The target was a DUF3237 domain-containing protein from bacteria, and the chain modeled may be only one domain of it: MDTFELVEFVEPALGEGAYFGGTESQVLGVFETEGEAVADGRARWKAFQASGSTDVAWWIVRVPGEDLARWIADGSNATERVLDLTTNTLVEVH

The binder was an antibody Fv, a paired VH and VL, and its starting sequence was: VH: EVQLVESGGDLVKPGGSLKLSCAASRFFIEVYGMSWVRQTPDKRLEWVATISYNGGRKYYPDSVKGRFTISRDNAKNTLYLQMSSLRSEDTAMYYCARESQEGLQYWGQGTSVTVSS VL: DVVMTQTPLSLPVSLGDQASISCRSSQSLVDRYGNNQLHWYLQKPGQSPKVLMYKASNRASGVSDRFSGSGSGTDFTLKISRVEAEDLGVYFCSQSNRFPLTFGAGTKLELK

Modelled complex:
């Protein structure tokens, strides 16, 4: 039975000097359903938007061990996208 | 598994231009930062360019700044490197790579660029 | 630029030997979060580089526990407890703490 992980990605804000900080990531939770993982991800995405942070952040939901995202929310441009299984591409949710 | 496949490498004359492509599979490039790294004939590795996950930030070393442009097409799941004003010291095997907290986690097989008169 | 200095440049071994490779940086690689932004890559003959260790001491996915990394700041070491034929190739250290990303010159691990 698959589980679903919510992963947060952060590109660190520029610091002193020329800073190359690569993408940092962490698993924020593992859930029994995709819907639960996405709901938690949306809550974090909304909280980030309200926070006024200058960091660059985005969230995905995936099955642990798979790199193919089922869902993505982008803190920078306030977009939400979901995997379309018929095209195998991420499409905007509206 | 994740795969990255570079193409477009060629023999070109100094001052010429070339556009490299990197086709990604089994992940969406819009989720990750992507980089180009080259390996020169003496086998040294040199970072060439990085583009952020959404394309909002692009980074280059001074050796290529103003001559090379990294870009991507998320619909085609493809990364590009536009090279212009090519010099003999740009001769190398060019790799694309996916960034992660593990550094450059996945690398392609490379495409060869030779700049020679 | 941060200069990465590897020693030795060539490391002849017999299978089963312990091997040790040094990487030194001209500046501290500790980032604002306390992580050492130092990574090790292995390039086997005829292949592209592959991440081996990240943030100094963490093994990348699928990497044997015969590999261990240590060090902090400017002085880092990669160790292989028992060299196997599949370990042969060129080892690169790389830093991602300061722009631009830079690599060491490589250490070739080869049979005696």
């Amino acid at each position: 039975m698959d589980t679903f992980e919510l992963v947060e990605f952060v590109e660190p804000a520029l610091g002193e000097g020329a800073y190359f900080g690569g993408t940092e990531s962490q698993v924020l939770g593992v859930f029994e359903t995709e819907g639960e993982a996405v709901a938690d991800g949306r809550a974090r995405w909304k909280a980030f938007q309200a926070s006024g942070s200058t960091d660059v952040a985005w969230w995905i939901v995936r099955v642990p061990g798979e790199d193919l995202a089922r869902w993505i929310a982008d803190g920078s441009n306030a977009t939400e996208r979901v995997l379309d299984l018929t095209t195998n591409t991420l499409v905007e949710v509206h | 598994e994740v795969q990255l496949v570079e193409s477009g490498g060629d023999l070109v004359k100094p001052g010429g231009s070339l556009k490299l492509s990197c086709a990604a599979s089994r992940f969406f490039i819009e989720v990750y930062g992507m980089s180009w790294v080259r390996q020169t004939p003496d086998k040294r590795l040199e970072w060439v360019a990085t583009i952020s996950y959404n394309g909002g930030r692009k980074y280059y070393p001074d050796s290529v700044k103003g001559r090379f442009t990294i870009s991507r097409d998320n619909a085609k799941n493809t990364l590009y490197l536009q090279m212009s004003s090519l010099r003999s010291e740009d001769t190398a095997m060019y790799y694309c790579a996916r960034e992660s907290q593990e550094g450059l986690q996945y690398w392609g097989q490379g495409t060869s660029v030779t700049v020679s008169s | 630029d941060v200069v990465m200095t590897q020693t030795p440049l060539s490391l002849p071994v017999s299978l089963g030997d312990q091997a040790s490779i040094s990487c030194r940086s001209s500046q501290s690689l500790v980032d604002r979060y306390g992580n050492n932004q130092l990574h090790w890559y292995l390039q086997k003959p005829g292949q592209s580089p592959k991440v081996l260790m990240y943030k100094a001491s963490n093994r990348a996915s699928g990497v044997s526990d015969r590999f261990s990394g240590s060090g902090s700041g400017t002085d880092f070491t990669l160790k292989i407890s028992r060299v196997e034929a599949e370990d042969l190739g060129v080892y690169f250290c790389s830093q991602s703490n300061r722009f631009p990303l830079t690599f060491g010159a490589g250490t070739k691990l080869e049979l005696k």

H: marks the binder's heavy chain and L: its light chain; residues without a prefix belong to the target. Numbering is sequential along each chain. Structures and outcomes alike were computed from modeled complexes of target and binder, not measured, so whether any design really binds is unknown.

The site joined a strand surface to neighboring loops. The strands offered nonpolar and aromatic side chains (F9, W58, I60, L83, L90) among charged ones (E24, R62, D74, R81). One loop presented P12 and, further on, A18, Y19 and F20; another carried D67, L68 and A69.

In the starting model, H:F28 sat in the greasy patch formed by L68, A69, L83 and L90, while H:V31 covered F9 and I60. H:E30 paired with R81, and H:R98 with D67. H:Y53 lay on V56 and W58 and hydrogen-bonded to D74 and S76. On the light chain, L:F99 rested on A18, Y19 and F20, L:K55 paired with E24, and L:D31 sat uncomfortably close to that same acid.

The first design combined H:Y53->W/H:Q101->R/L:S96->W. H:Y53 had the contacts just described, H:Q101 hydrogen-bonded to the backbone of S25, and L:S96 touched F20. The design scored below the starting one, which remained the incumbent. H:W53 lay on W58, I72 and D74 but lost the hydrogen bonds to D74 and S76. H:R101 gained a salt bridge with E24, and L:W96 only grazed A18, Y19 and F20. Losing the polar contacts at H:53 may have cost more than the new charge pair returned, though the swaps were not separated.

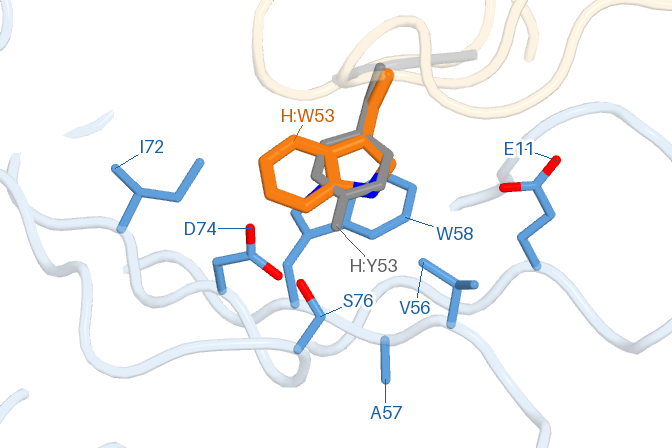
H:Y53->W, with the old side chain in gray, the new one in orange and target residues, including W58, I72, D74 and S76, in blue. Only one of the repeated predictions is pictured each time, with dashes for its possible hydrogen bonds; the discussion ignores those that don't recur across predictions.

Next came H:E30->F/H:Y53->W/L:F99->N, still on the starting design. H:E30 held its salt bridge with R81 and touched L90; H:Y53 and L:F99 were as before. Predicted affinity fell, and the incumbent stayed in place. The model did not settle on a trustworthy arrangement, so there were no new contacts to read and no basis for blaming one swap.

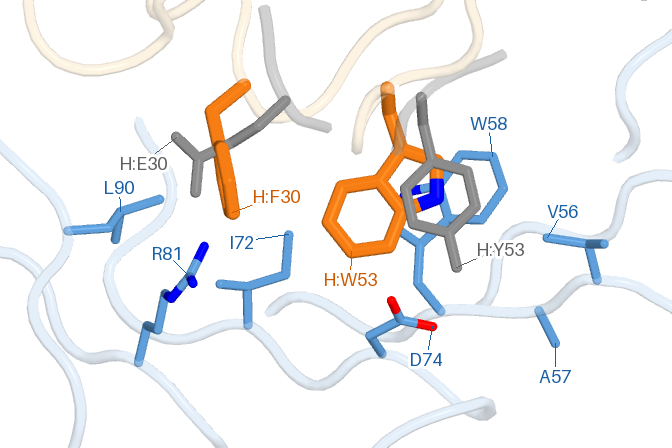
H:Y53->W and H:E30->F, shown with target residues including W58, D74, R81 and L90.

A single swap followed, H:Q101->D. The glutamine's side chain had hydrogen-bonded to the backbone of S25. The change was computed to be favorable, and the design became the incumbent. H:D101 formed a salt bridge with R62 and lay against V7. Elsewhere, H:R57 gained a hydrogen bond to the backbone of T54 and H:Y59 one to E11, while H:Y32 gave up its hydrogen bond to R62. The likely reason was charge: an acid suited the basic R62 better than a neutral amide did.

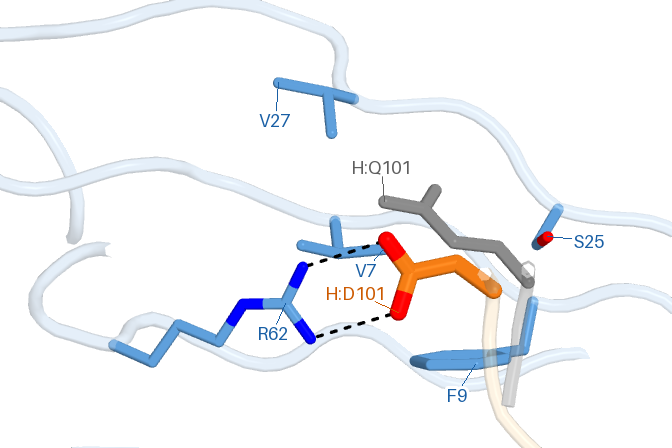
H:Q101->D, shown with target residues V7, F9, S25, V27 and R62.

With H:D101 in place, H:Y53->M was tried alone. The tyrosine lay on W58 and D74 and hydrogen-bonded to D74. The swap was predicted to be strongly deleterious, and it was not kept. H:M53 moved onto F9, V10 and W58, the binder shifted on the target, and H:R57 lost its hydrogen bonds to the backbone of E11 and T54. Methionine could cover nonpolar surface but could not replace the hydrogen bond to D74, which probably contributed to the large drop.

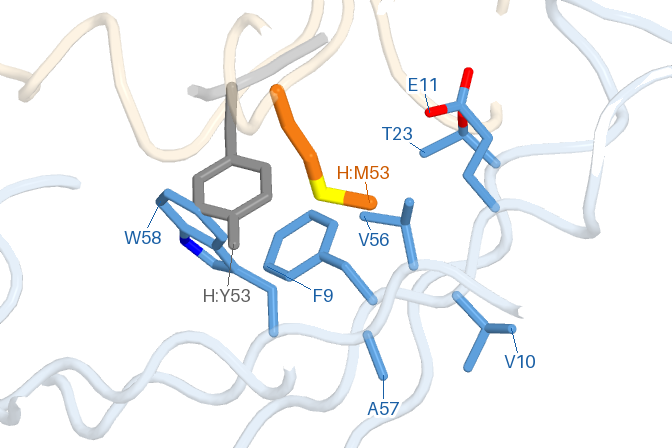
H:Y53->M, shown with target residues including F9, V10 and W58.

L:F99->A was also tested by itself. In the incumbent, the phenylalanine spread over Y19, F20, G21 and G22. The design scored below the incumbent, which was retained. L:A99 reached only F20. In this pose, the smaller side chain probably left too much of the loop uncovered.

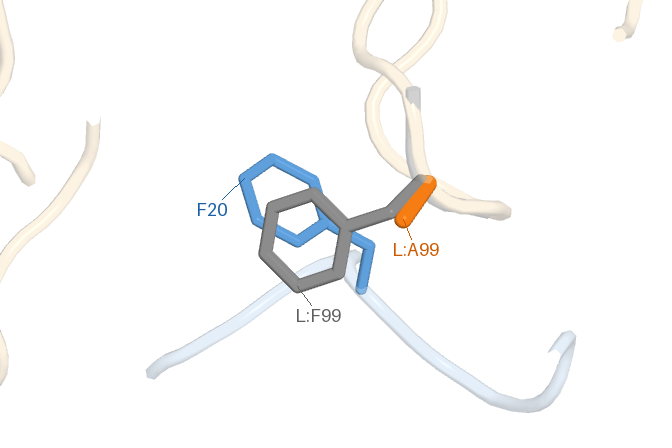
L:F99->A, shown with target residue F20.

The next design joined H:Y32->V/H:G33->T/H:R98->Y/L:Y33->N. H:Y32 skimmed F9, I60, R62 and D67, and H:G33 came near W58. H:R98 paired with D67, while L:Y33 hydrogen-bonded to E8 and lay on E24, S25 and Q26. The combination was computed to be highly unfavorable and was dropped. No reliable pose emerged. Replacing H:R98 removed the positive charge facing D67, a plausible handicap, but the swaps could not be ranked.

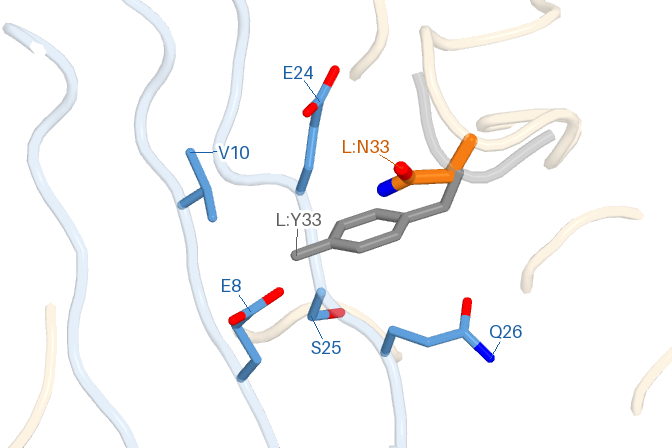
L:Y33->N, shown with target residues E8, V10, E24, S25 and Q26.

Then came H:Y53->S/L:N97->D/L:R98->K/L:P100->K. H:Y53 still lay on W58 and bonded to D74. L:N97 brushed G21 and G22, L:R98 brushed Y19 as well as those glycines, and L:P100 had no lasting contact. Predicted affinity fell far below the incumbent's, so nothing was carried forward. H:S53 kept W58 but lost D74; L:K98 moved onto L14, and L:D97 skimmed Y19 and F20. The binder also shifted, and H:R57 again lost its backbone hydrogen bonds. The short serine probably covered W58 less well than tyrosine, though its share of the loss was unknown.

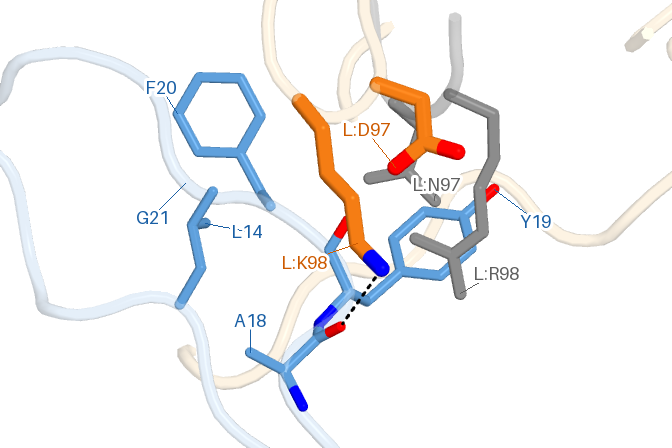
L:R98->K and L:N97->D, shown with target residues L14, A18, Y19, F20 and G21.

H:F27->M/H:R57->Y/L:R32->Y/L:N97->I was built on the same incumbent. H:F27 lay on D67. H:R57 hydrogen-bonded to the backbone of E11 and T54, L:R32 made salt bridges with E24 and D55, and L:N97 brushed the glycines of the loop. The design scored below the incumbent, which was left unchanged. H:Y57 kept V56 but not the hydrogen bonds, and L:Y32 kept only a backbone hydrogen bond to E24. L:I97 gained a backbone pairing with G22, and H:Y32 regained R62. With gains and losses mixed, the contacts did not show which swap mattered.

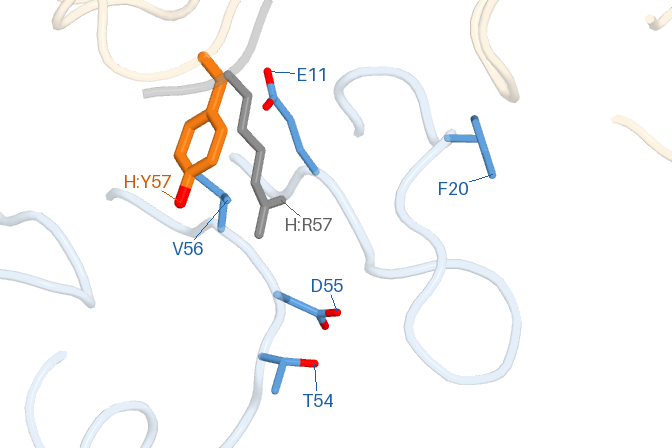
H:R57->Y, shown with target residues E11, F20, T54, D55 and V56.

Another combination was H:E30->Y/H:S52->E/L:R32->T/L:K55->H. H:E30 paired with R81 and touched L90, H:S52 passed near E11, L:R32 held E24 and D55, and L:K55 hydrogen-bonded to S25. The result was predicted to be severely deleterious, and the incumbent held. The modeled pose was too uncertain to interpret. Placing a second acid near E11 may have been unhelpful, but that swap was never isolated.

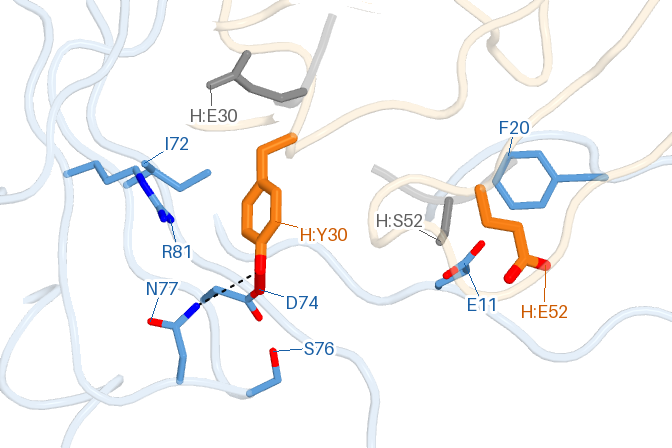
H:E30->Y and H:S52->E, shown with target residues including E11, F20, I72 and R81.

H:Y32->I was then tried alone, at a tyrosine that made only light contact with F9, I60, R62 and D67. Predicted affinity fell sharply, and the tyrosine stayed. H:I32 had no lasting contact, and H:V31 lost I60 and A69, although H:R57 gained a salt bridge with E11. Isoleucine lacked both the aromatic ring and the hydroxyl, which may have mattered; even so, the tyrosine's light contacts did not fully explain so large a loss.

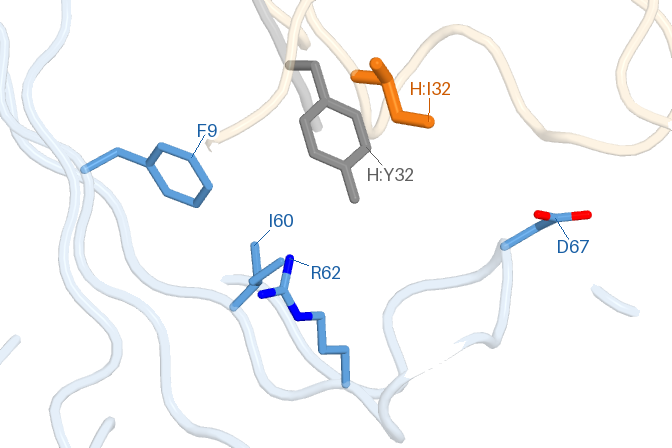
H:Y32->I, shown with target residues F9, I60, R62 and D67.

The following design carried H:E30->M/H:Y53->H/L:R32->Y. The old residues were the glutamate paired with R81, the tyrosine on W58 and D74, and the arginine paired with E24 and D55. This combination scored above the incumbent and replaced it. H:M30 lay across I72, R81 and L90. H:H53 kept both W58 and the hydrogen bond to D74, while L:Y32 moved to L14. The binder shifted, H:V31 gained F9, and H:R57 exchanged its backbone hydrogen bonds for a salt bridge with E11. Histidine, both aromatic and polar, plausibly preserved what mattered at H:53, but the gain belonged to the three swaps together.

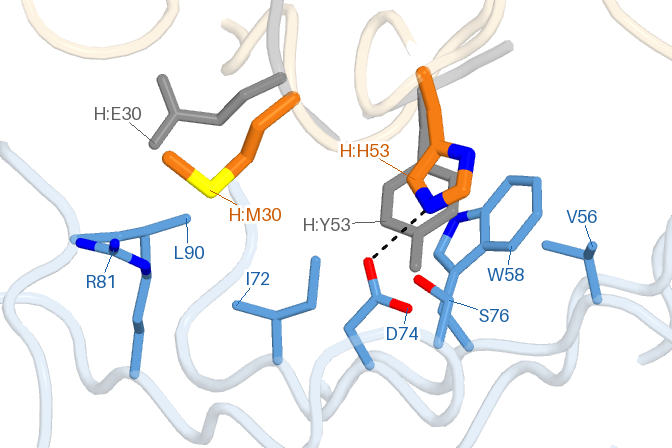
H:Y53->H and H:E30->M, shown with target residues including W58, I72, D74, R81 and L90.

On this new incumbent, H:G33->A/H:T50->V/H:K58->I/L:F99->A were combined. The three heavy-chain residues had no lasting target contact, and L:F99 now only skimmed A18 and Y19. The design was computed to be favorable and was carried forward. H:A33 met G21, H:V50 lay on Y19 and F20, and H:I58 came near F20. L:A99 touched Y19 and paired through its backbone with G17. H:S35 and H:W47 both gained hydrogen bonds to Y19, while H:R57 lost E11. Small nonpolar side chains probably suited the aromatic loop in this pose, but no single swap could claim the gain.

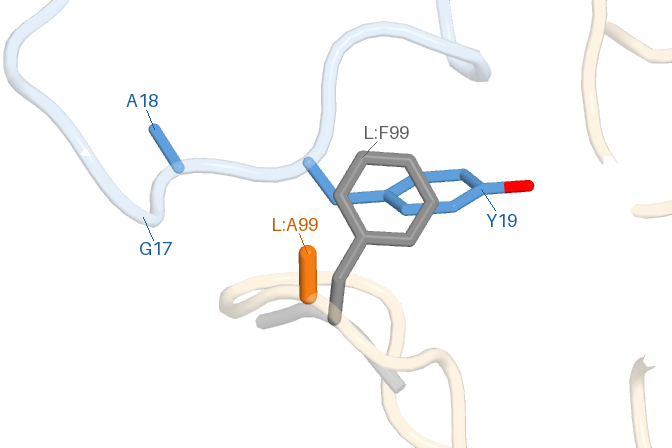
L:F99->A, shown with target residues G17, A18 and Y19.

H:R26->N changed a residue that only skirted D67 and L68. It was predicted to be neutral, and the incumbent kept its arginine. Asparagine made the same light contacts, consistent with a position at the edge of the interface.

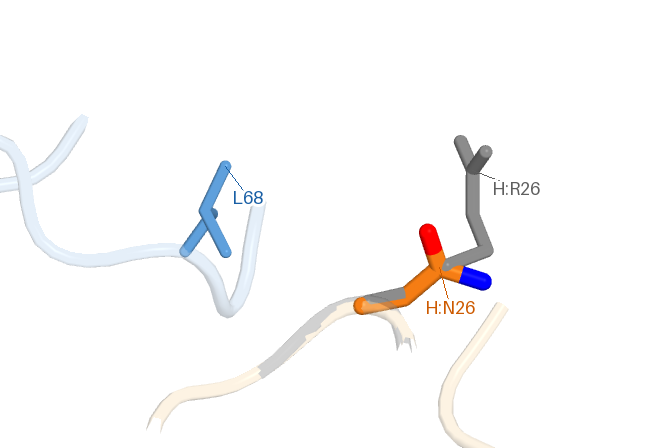
H:R26->N, shown with target residue L68.

L:R98->L replaced an arginine resting on G17. The computed outcome was essentially unchanged, so the swap was not adopted. The leucine skimmed G17 and Y19, suggesting that the arginine's charge was not needed there.

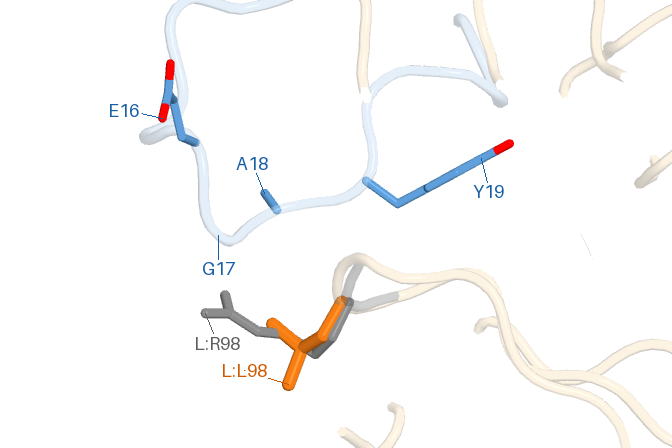
L:R98->L, shown with target residues E16, G17, A18 and Y19.

The last design was H:F28->Y/L:R98->P/L:L101->I. H:F28 filled the patch of L68, A69, L83 and L90 and also touched N88 and T89; L:R98 lay on G17 and L:L101 on Y19. Predicted affinity fell, and the incumbent stood. H:Y28 hydrogen-bonded to the backbone of N88 but lost L83, L:P98 lost lasting contact, and L:I101 stayed on Y19. H:S35 and H:W47 also lost their hydrogen bonds to Y19. A polar hydroxyl may have fitted the greasy patch poorly, though the swaps were not tested apart.

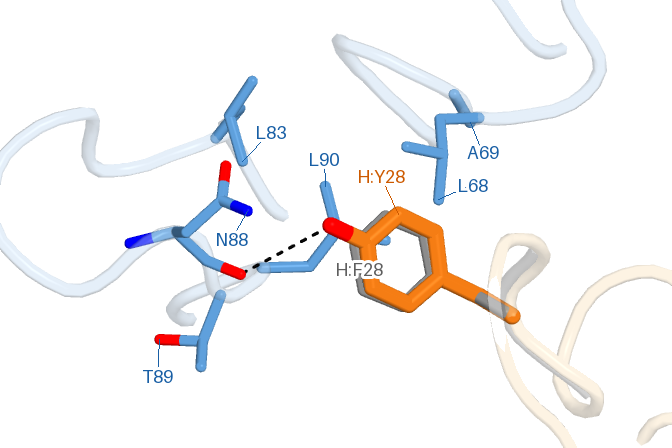
H:F28->Y, shown with target residues L68, A69, L83, N88, T89 and L90.

The best design overall was therefore the one that introduced H:A33, H:V50, H:I58 and L:A99 on top of the earlier accepted swaps. It was predicted to be far better than the start: VH: EVQLVESGGDLVKPGGSLKLSCAASRFFIMVYAMSWVRQTPDKRLEWVAVISHNGGRIYYPDSVKGRFTISRDNAKNTLYLQMSSLRSEDTAMYYCARESDEGLQYWGQGTSVTVSS VL: DVVMTQTPLSLPVSLGDQASISCRSSQSLVDYYGNNQLHWYLQKPGQSPKVLMYKASNRASGVSDRFSGSGSGTDFTLKISRVEAEDLGVYFCSQSNRAPLTFGAGTKLELK

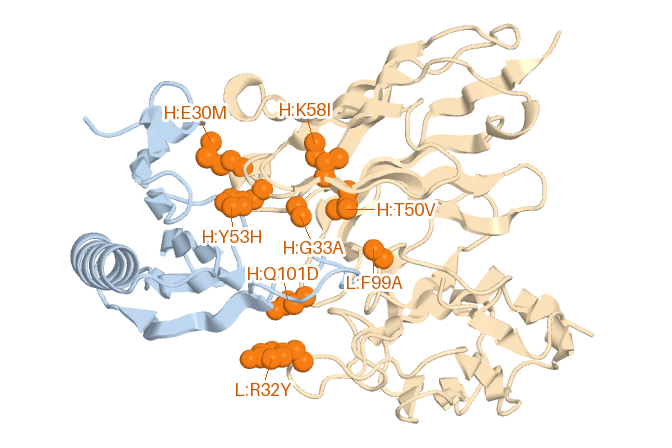
The whole final complex, with the target in pale blue, the binder in pale orange and the side chains that differ from the start as orange spheres.

For this target, the predictions favored a nonpolar aromatic at H:28, against L68, A69, L83 and L90. They favored tyrosine at H:32: isoleucine alone was far worse, and valine appeared only in a failed combination. At H:53, they favored an aromatic side chain that could also hydrogen-bond to D74. Tyrosine and histidine did both; methionine failed alone, while tryptophan and serine failed in combinations.

An acid at H:101 was favored in a direct test. It first paired with R62, but in the final model it instead hydrogen-bonded to S25 and sat near E24, so its role depended on pose. Arginine at H:98 matched D67 throughout, though its one replacement was never isolated. Methionine at H:30 suited I72, R81 and L90 within a successful combination; phenylalanine and tyrosine appeared only in losing ones.

Around Y19 and F20, the final pose favored small nonpolar residues at H:33, H:50 and L:99, as a group. L:F99->A had lost when phenylalanine covered the loop more fully, so that lesson should not be separated from its setting. L:Y32 likewise appeared in both a losing and a winning combination. H:26 and L:98 tolerated the single swaps tried. The predictions advised against giving up the D74 hydrogen bond or the tyrosine at H:32, and urged caution about adding polarity at H:28.